Mutating a nanobody against a ThiS family protein

The target is a ThiS family protein from Hydrocarboniphaga.

Target sequence: MESMNTITIRFWGITARLAGAEQRVLQLSAGARVADAVEHLRLDATLSGELPRCAYAVGDDMVGLDHPLADGDELSVLPPVSGG

Starting nanobody, numbered sequentially along the chain: EVQLVESGGGLVQPGGSLRLSCAASGFTVDDYLMAWFRQAPGKEREGVSGILSGIRVKYYADSVKGRFTISSDNAKNTVYLQMNSLRPEDTAVYYCARADEVGPEYRQPSTYAYWGKGTLVTVSS

The predicted pose of the binder on its target:
Amino acid sequence: MESMNTITIRFWGITARLAGAEQRVLQLSAGARVADAVEHLRLDATLSGELPRCAYAVGDDMVGLDHPLADGDELSVLPPVSGG
Amino acid sequence: EVQLVESGGGLVQPGGSLRLSCAASGFTVDDYLMAWFRQAPGKEREGVSGILSGIRVKYYADSVKGRFTISSDNAKNTVYLQMNSLRPEDTAVYYCARADEVGPEYRQPSTYAYWGKGTLVTVSS
């Protein structure tokens, strides 16, 4: 039986509209990284085209795809938008 | 017009502290990814820290984590870099920059459209 971590995905801007929600909960194996969460999200055809253009944050920290995820982490999907 | 004006650089001994300021005009800092870059002599410009204060996220280069703190004061439309425990390796011209978009290459100088003139930080005995 695999250990699973619960990760909350928060969608911002266009990615919230594409996801149809402001949040999703994912179950990922212990030892998963941001890249693994992104690959899970890539299964959603409405999001998949936008994800390569996004930046990511865990909690308050902007992170790269190799950043480890821990149980209870919040992963924000930050689309390429300017302010205004 | 967009302007970024850095201040606060100077000469400091190892272990000392400085606070850099980046006063912005022509836009609201809260709406954009703002970042500090630095360039030491003979080296390429490298990302130091960034902040997207509208959603309260930040990043730091590994070499400065725990020593440097980025922040913003939206009432003054200013971004700060508090630099503690300074080392000779931190000697560089520090630049404030604004990105047009947040994307996966936010650490790279080529993704930033607007730059200040820079402020020199020298860490030496």
């Amino acid at each position: 039986m695999e250990s699973m971590n619960t990760i909350t995905i928060r969608f911002w801007g266009i990615t919230a509209r594409l996801a149809g929600a402001e949040q999703r909960v994912l179950q990922l194996s212990a030892g998963a990284r941001v890249a693994d969460a992104v690959e899970h999200l890539r299964l959603d055809a409405t999001l998949s085209g936008e994800l390569p253009r996004c930046a990511y944050a865990v909690g308050d920290d902007m992170v790269g795809l190799d950043h480890p995820l821990a149980d209870g982490d919040e992963l924000s999907v930050l689309p390429p938008v300017s302010g205004g | 017009e967009v302007q970024l004006v850095e201040s606060g650089g100077g000469l400091v001994q190892p272990g000392g502290s400085l606070r850099l300021s980046c006063a912005a005009s022509g836009f609201t800092v809260d709406d954009y990814l703002m970042a500090w870059f630095r360039q030491a002599p003979g080296k390429e410009r490298e990302g130091v820290s960034g902040i997207l204060s509208g959603i309260r996220v930040k990043y730091y280069a590994d070499s400065v984590k725990g020593r440097f703190t980025i922040s913003s004061d939206n009432a003054k439309n200013t971004v700060y870099l508090q630099m503690n425990s300074l080392r000779p390796e931190d000697t560089a011209v520090y630049y404030c920059a604004r990105a047009d978009e947040v994307g996966p290459e936010y650490r790279q100088p080529s993704t930033y459209a607007y730059w200040g003139k820079g402020t020199l930080v020298t860490v030496s005995s």

All structures and effects here are computed predictions, not measurements.

Step 1 is E101→F in the nanobody's CDR3, where the glutamate packs against target P80. In the presence of E101→F, predicted binding appears unaffected, and the starting sequence remains the working design. Phenylalanine keeps the P80 contact, and nanobody Y32 gains a hydrogen bond to the backbone of target G84. The acidic charge seems dispensable here.

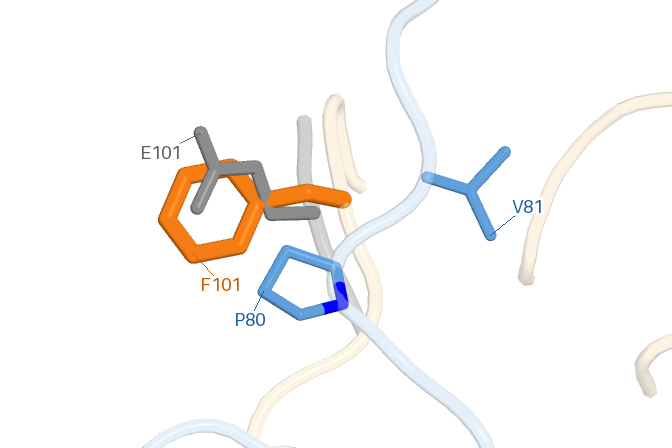
E101→F beside target P80 and V81, with the old side chain gray, the new one orange and target residues blue. Only one of the repeated predictions is pictured each time, with dashes for its possible hydrogen bonds; the description keeps to bonds found in a majority of the models.

Step 2 is Y106→E in CDR3, whose tyrosine rests on target A55 and M62. With Y106→E applied, predicted binding is greatly reduced, and the mutation is dropped. The model cannot place the nanobody reliably. A charged carboxylate is probably a poor substitute for a ring on these nonpolar side chains.

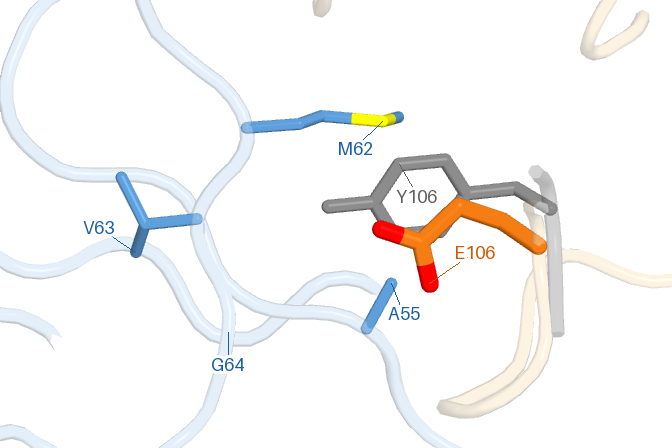
Y106→E with target A55, M62, V63 and G64.

Step 3 is R56→D in CDR2, where the arginine only grazes target D60. Regarding R56→D, the nanobody is predicted to bind much like the working design, so arginine stays. Aspartate also just grazes D60. Since reversing the charge matters so little, the two positions probably form no important salt bridge.

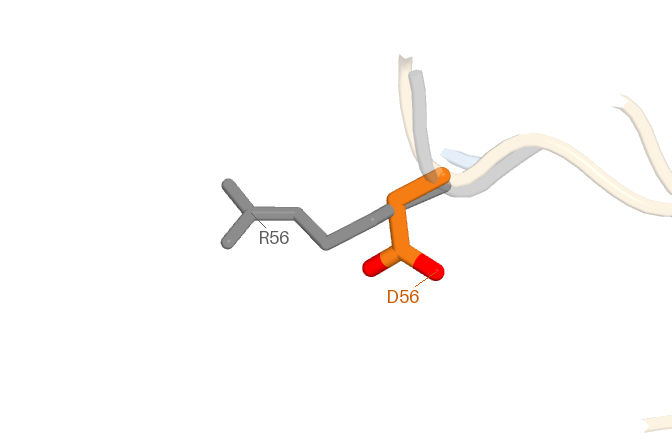
R56→D, with no target residue near enough to draw.

Step 4 is Y106→S, replacing the ring that lies on target A55 and M62. Y106→S is predicted to be highly detrimental relative to the working design and is discarded. Again no dependable binding pose emerges. Serine offers a hydroxyl but little bulk, which suggests that the site needs tyrosine's reach and packing surface.

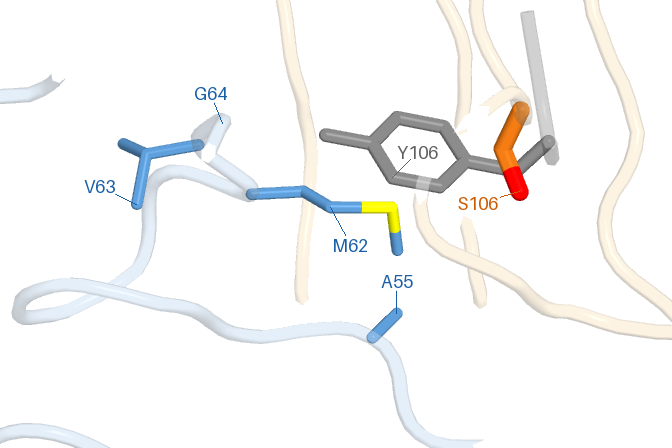
Y106→S with target A55, M62, V63 and G64.

Step 5 is G103→K in CDR3, where glycine lightly touches target R53 and A55. In the presence of G103→K, predicted binding appears enhanced, and this becomes the working design. Lysine merely brushes A55, so its contacts do not explain the gain. Replacing a flexible glycine may steady the loop.

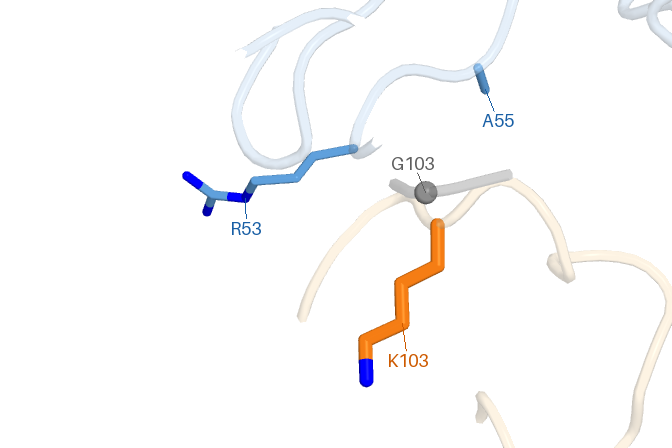
G103→K near target R53 and A55.

Step 6 is I55→N + V102→Y + Y106→R. In CDR2, I55 packs on target W12 and L78. In CDR3, V102 skims target R53, A55, M62, P79 and P80, while Y106, besides its packing, now hydrogen-bonds to the backbone of target V63. With all three applied, predicted binding is sharply reduced, and none is kept. No reliable pose is found. Polar replacements at two nonpolar contacts could be responsible, but the mutations cannot be judged separately.

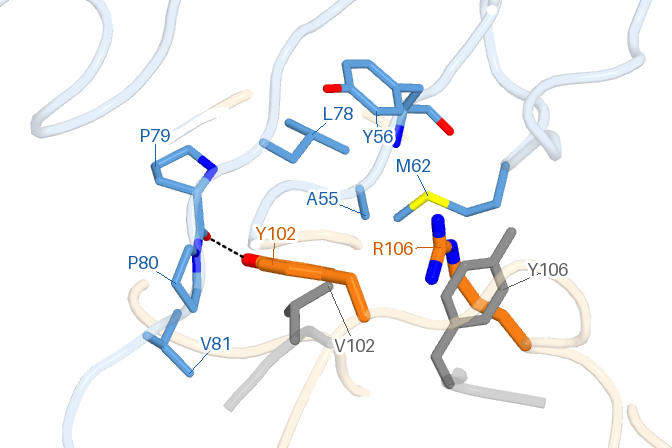
V102→Y and Y106→R with target A55, Y56, M62 and L78 to V81.

Step 7 is K58→H in CDR2, where the lysine's backbone hydrogen-bonds to the backbone of target D60 and M62. With K58→H, the nanobody is predicted to bind more tightly, and histidine joins the working design. The backbone bonds persist, while H58 also packs on D60 and hydrogen-bonds to target D61. Its compact polar ring seems to fit this acidic loop better than a long, mobile lysine.

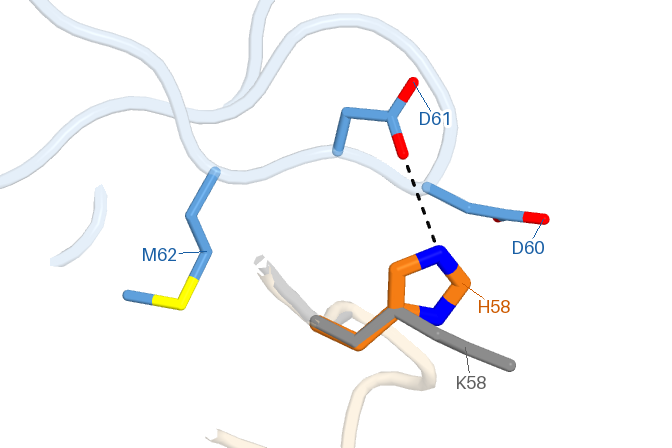
K58→H beside target D60, D61 and M62.

Step 8 is Y106→H, at the tyrosine contacting target A55, M62 and V63. Y106→H is expected to be very detrimental to binding and is rejected. Histidine keeps the M62 contact but loses the A55 packing and the V63 hydrogen bond, although nanobody P104 gains packing on target C54. The smaller, more polar ring apparently cannot span the site.

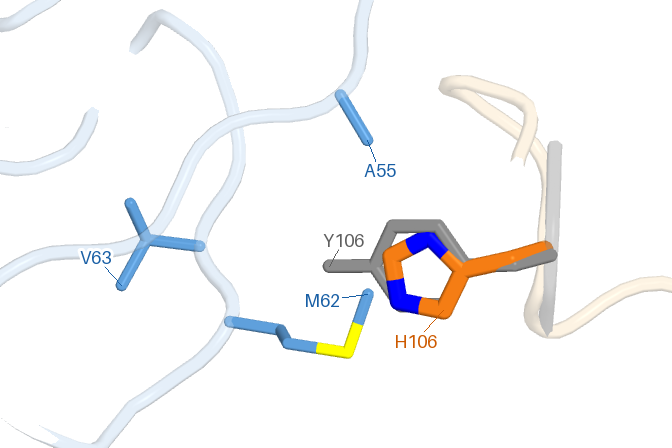
Y106→H with target A55, M62 and V63.

Step 9 is R107→G in CDR3, where arginine makes only glancing contact with target M62. In the presence of R107→G, predicted binding appears diminished, so arginine is retained. Glycine has no persistent target contact, and nanobody P104 again picks up target C54. So small a contact loss hardly explains the outcome; glycine may loosen the loop next to Y106.

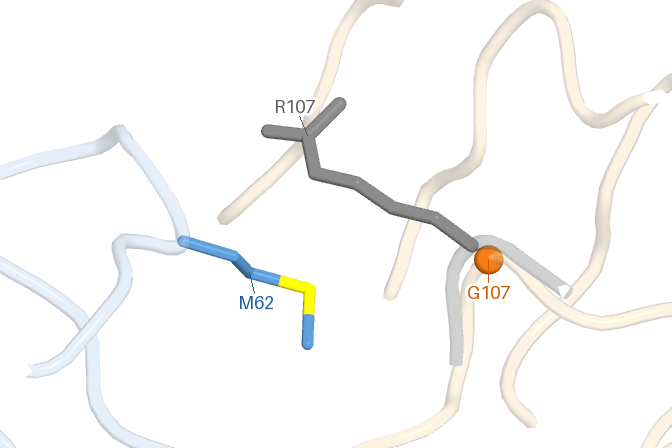
R107→G near target M62.

Step 10 is V57→F + H58→N + Y106→F. In CDR2, V57 packs on target A57, D60 and M62, and H58 engages target D60 to M62; Y106 holds target A55, M62 and V63. With this set applied, predicted binding falls steeply, and the working design stands. F57 additionally reaches target W12, S76 and L78, while nanobody I55 loses L78 and nanobody Y32 gains packing on target G83. N58 keeps only the backbone bonds. F106 packs on all three partners but cannot hydrogen-bond to V63. The extra packing apparently fails to offset the lost interactions, though no one mutation can be blamed.

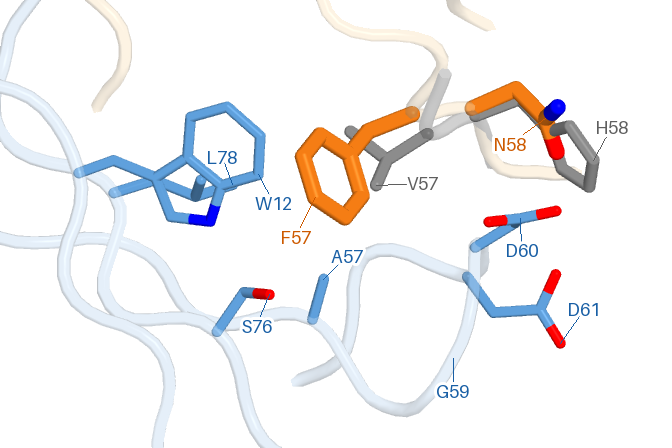
V57→F and H58→N with target W12, A57, G59 to D61, S76 and L78.

Step 11 is I55→M + D100→K + Y106→K. I55 lies on target W12 and L78, D100 in CDR3 has no lasting contact in the working design, and Y106 occupies the target's A55/M62 patch. This nanobody is predicted to bind far more loosely and is set aside. M55 keeps both partners, K100 grazes target V81, and K106 has no stable contact. The pose shifts, separating H58 from target D61 and E101 from target P80. Losing the tyrosine is a plausible cause, given the single mutations there.

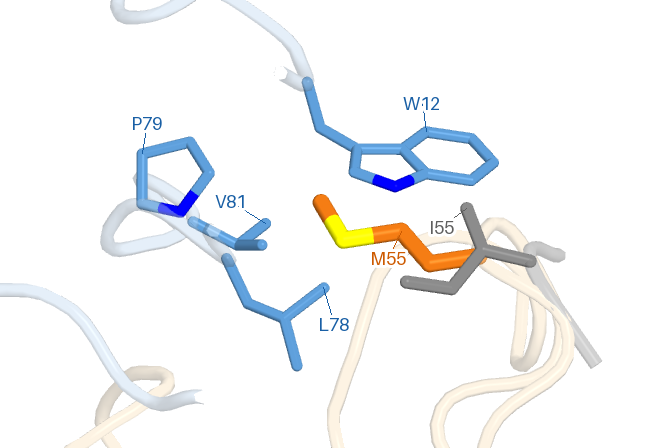
I55→M with target W12, L78, P79 and V81.

Step 12 is I55→V + V57→T + H58→N, in the CDR2 stretch that covers target W12, L78, A57 and D60 to M62. The combination is predicted to be strongly detrimental and is not kept. V55 retains W12 and L78, but T57 loses M62, and N58 loses the D60 packing and D61 hydrogen bond. These losses may add up, so even modest substitutions can be costly together with Y106 intact.

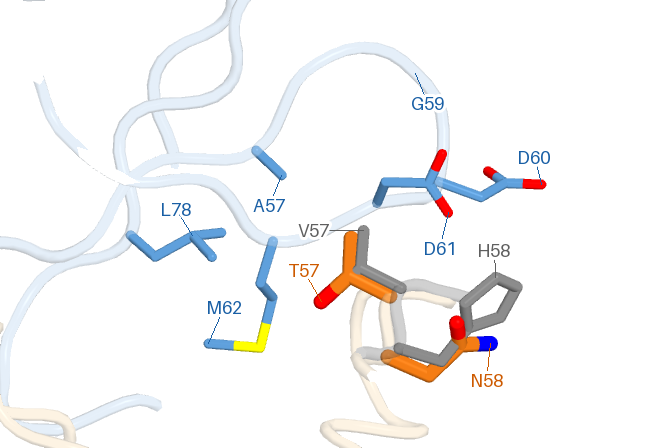
V57→T and H58→N with target A57, G59 to M62 and L78.

Step 13 is E101→W, at the glutamate lying against target P80. In the presence of E101→W, predicted binding appears diminished, and the mutation is dropped. Tryptophan still packs on P80, and nanobody Y32 gains packing on target S82, so the contacts give no clear reason. Phenylalanine was tolerated in the starting design, but the larger indole may be harder to accommodate.

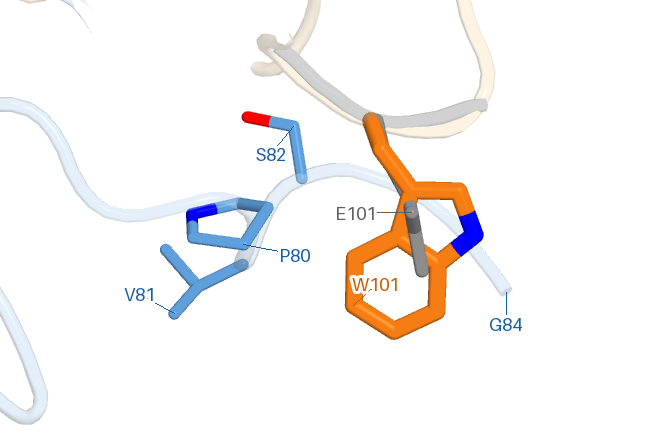
E101→W with target P80, V81, S82 and G84.

Step 14 is L33→E + V57→T + Y106→H. All three original residues meet target M62: L33 faintly from CDR1, and V57 and Y106 by packing. With these applied, predicted binding is greatly reduced, and the working design is unchanged. No trustworthy pose results. Making the methionine's surroundings more polar probably hurts, although Y106→H alone already causes a large predicted loss.

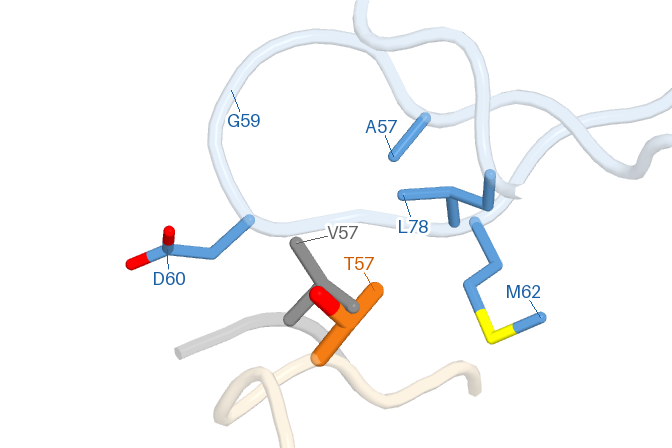
V57→T with target A57, G59, D60, M62 and L78.

Step 15 is G54→I + I55→P + E101→A. G54 in CDR2 has no regular target contact, I55 packs on target W12 and L78, and E101 on target P80. This nanobody is predicted to bind more tightly, and all three mutations enter the working design. I54 brushes W12, while P55 and A101 keep their predecessors' partners. Nanobody L52 now packs on target L78, and nanobody P104 on target C54. Losing a glycine and adding a proline may stiffen CDR2 in a favorable shape, but the gain belongs to the set as a whole.

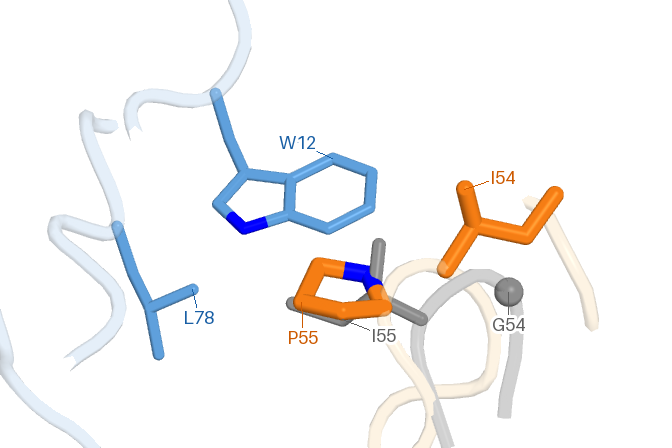
G54→I and I55→P beside target W12 and L78.

Step 16 is P55→V + H58→R + A101→V, at residues touching target W12 and L78, D60 to M62, and P80, respectively. The set is expected to be detrimental to binding and is discarded. V55 keeps its partners and V101 adds target V81, but R58 retains only the backbone bonds, and nanobody L52 loses L78. These losses may explain the decline. Arginine, despite its positive charge, does not reproduce histidine's contacts with the aspartates.

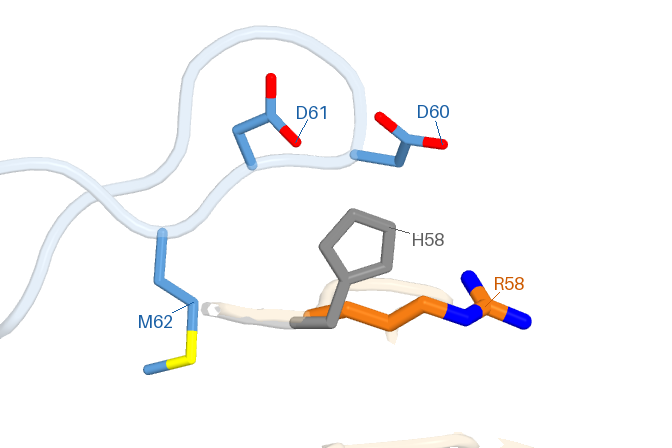
H58→R beside target D60, D61 and M62.

Step 17 is L52→F in CDR2, where leucine packs on target L78. In the presence of L52→F, predicted binding appears diminished, so leucine stays. Phenylalanine loses L78 and only skims target V81. The rigid ring presumably cannot fit where the branched side chain does.

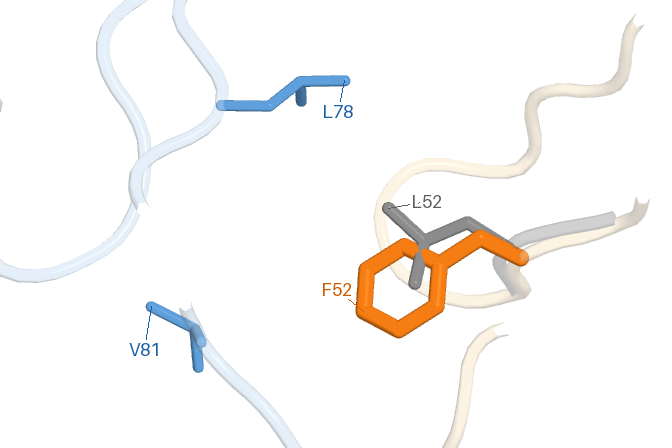
L52→F with target L78 and V81.

The best design overall comes from step 15 and carries G54→I + I55→P + K58→H + E101→A + G103→K. It is predicted to bind far better than the start, with a confidently modelled interface.

Final sequence: EVQLVESGGGLVQPGGSLRLSCAASGFTVDDYLMAWFRQAPGKEREGVSGILSIPRVHYYADSVKGRFTISSDNAKNTVYLQMNSLRPEDTAVYYCARADAVKPEYRQPSTYAYWGKGTLVTVSS

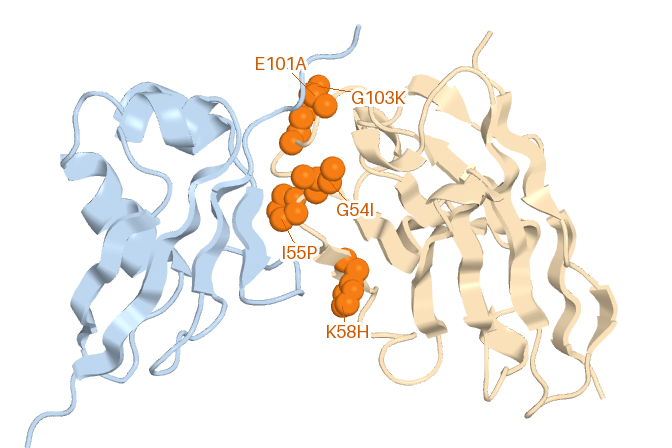
The final complex, with the target pale blue, the nanobody pale orange and side chains that differ from the start as orange spheres.

Against this target, the predictions most clearly favor tyrosine at nanobody position 106, whose ring covers target A55 and M62 and which can hydrogen-bond to the target V63 backbone. Every design that replaces it fares far worse. Nanobody V57 and Y59 also pack on M62, and designs with threonine or phenylalanine at 57 do poorly, though these are tested only in combinations. At nanobody 58, the predictions favor histidine, which adds contacts with the target's D60 and D61 to the backbone pairing; lysine, asparagine and arginine supply only the pairing.

Around target W12 and L78, the favored arrangement is nonpolar and compact, with nanobody L52 beside the jointly introduced I54 and P55. In CDR3, alanine at 101 is enough to contact target P80, P104 lies on target R53 and C54, and lysine at 103 and arginine at 107 are each preferred to glycine despite little direct contact. The predictions argue against polar replacements around target M62, phenylalanine at nanobody 52 and tryptophan at 101, and against assuming that a larger side chain or an added contact means a better design.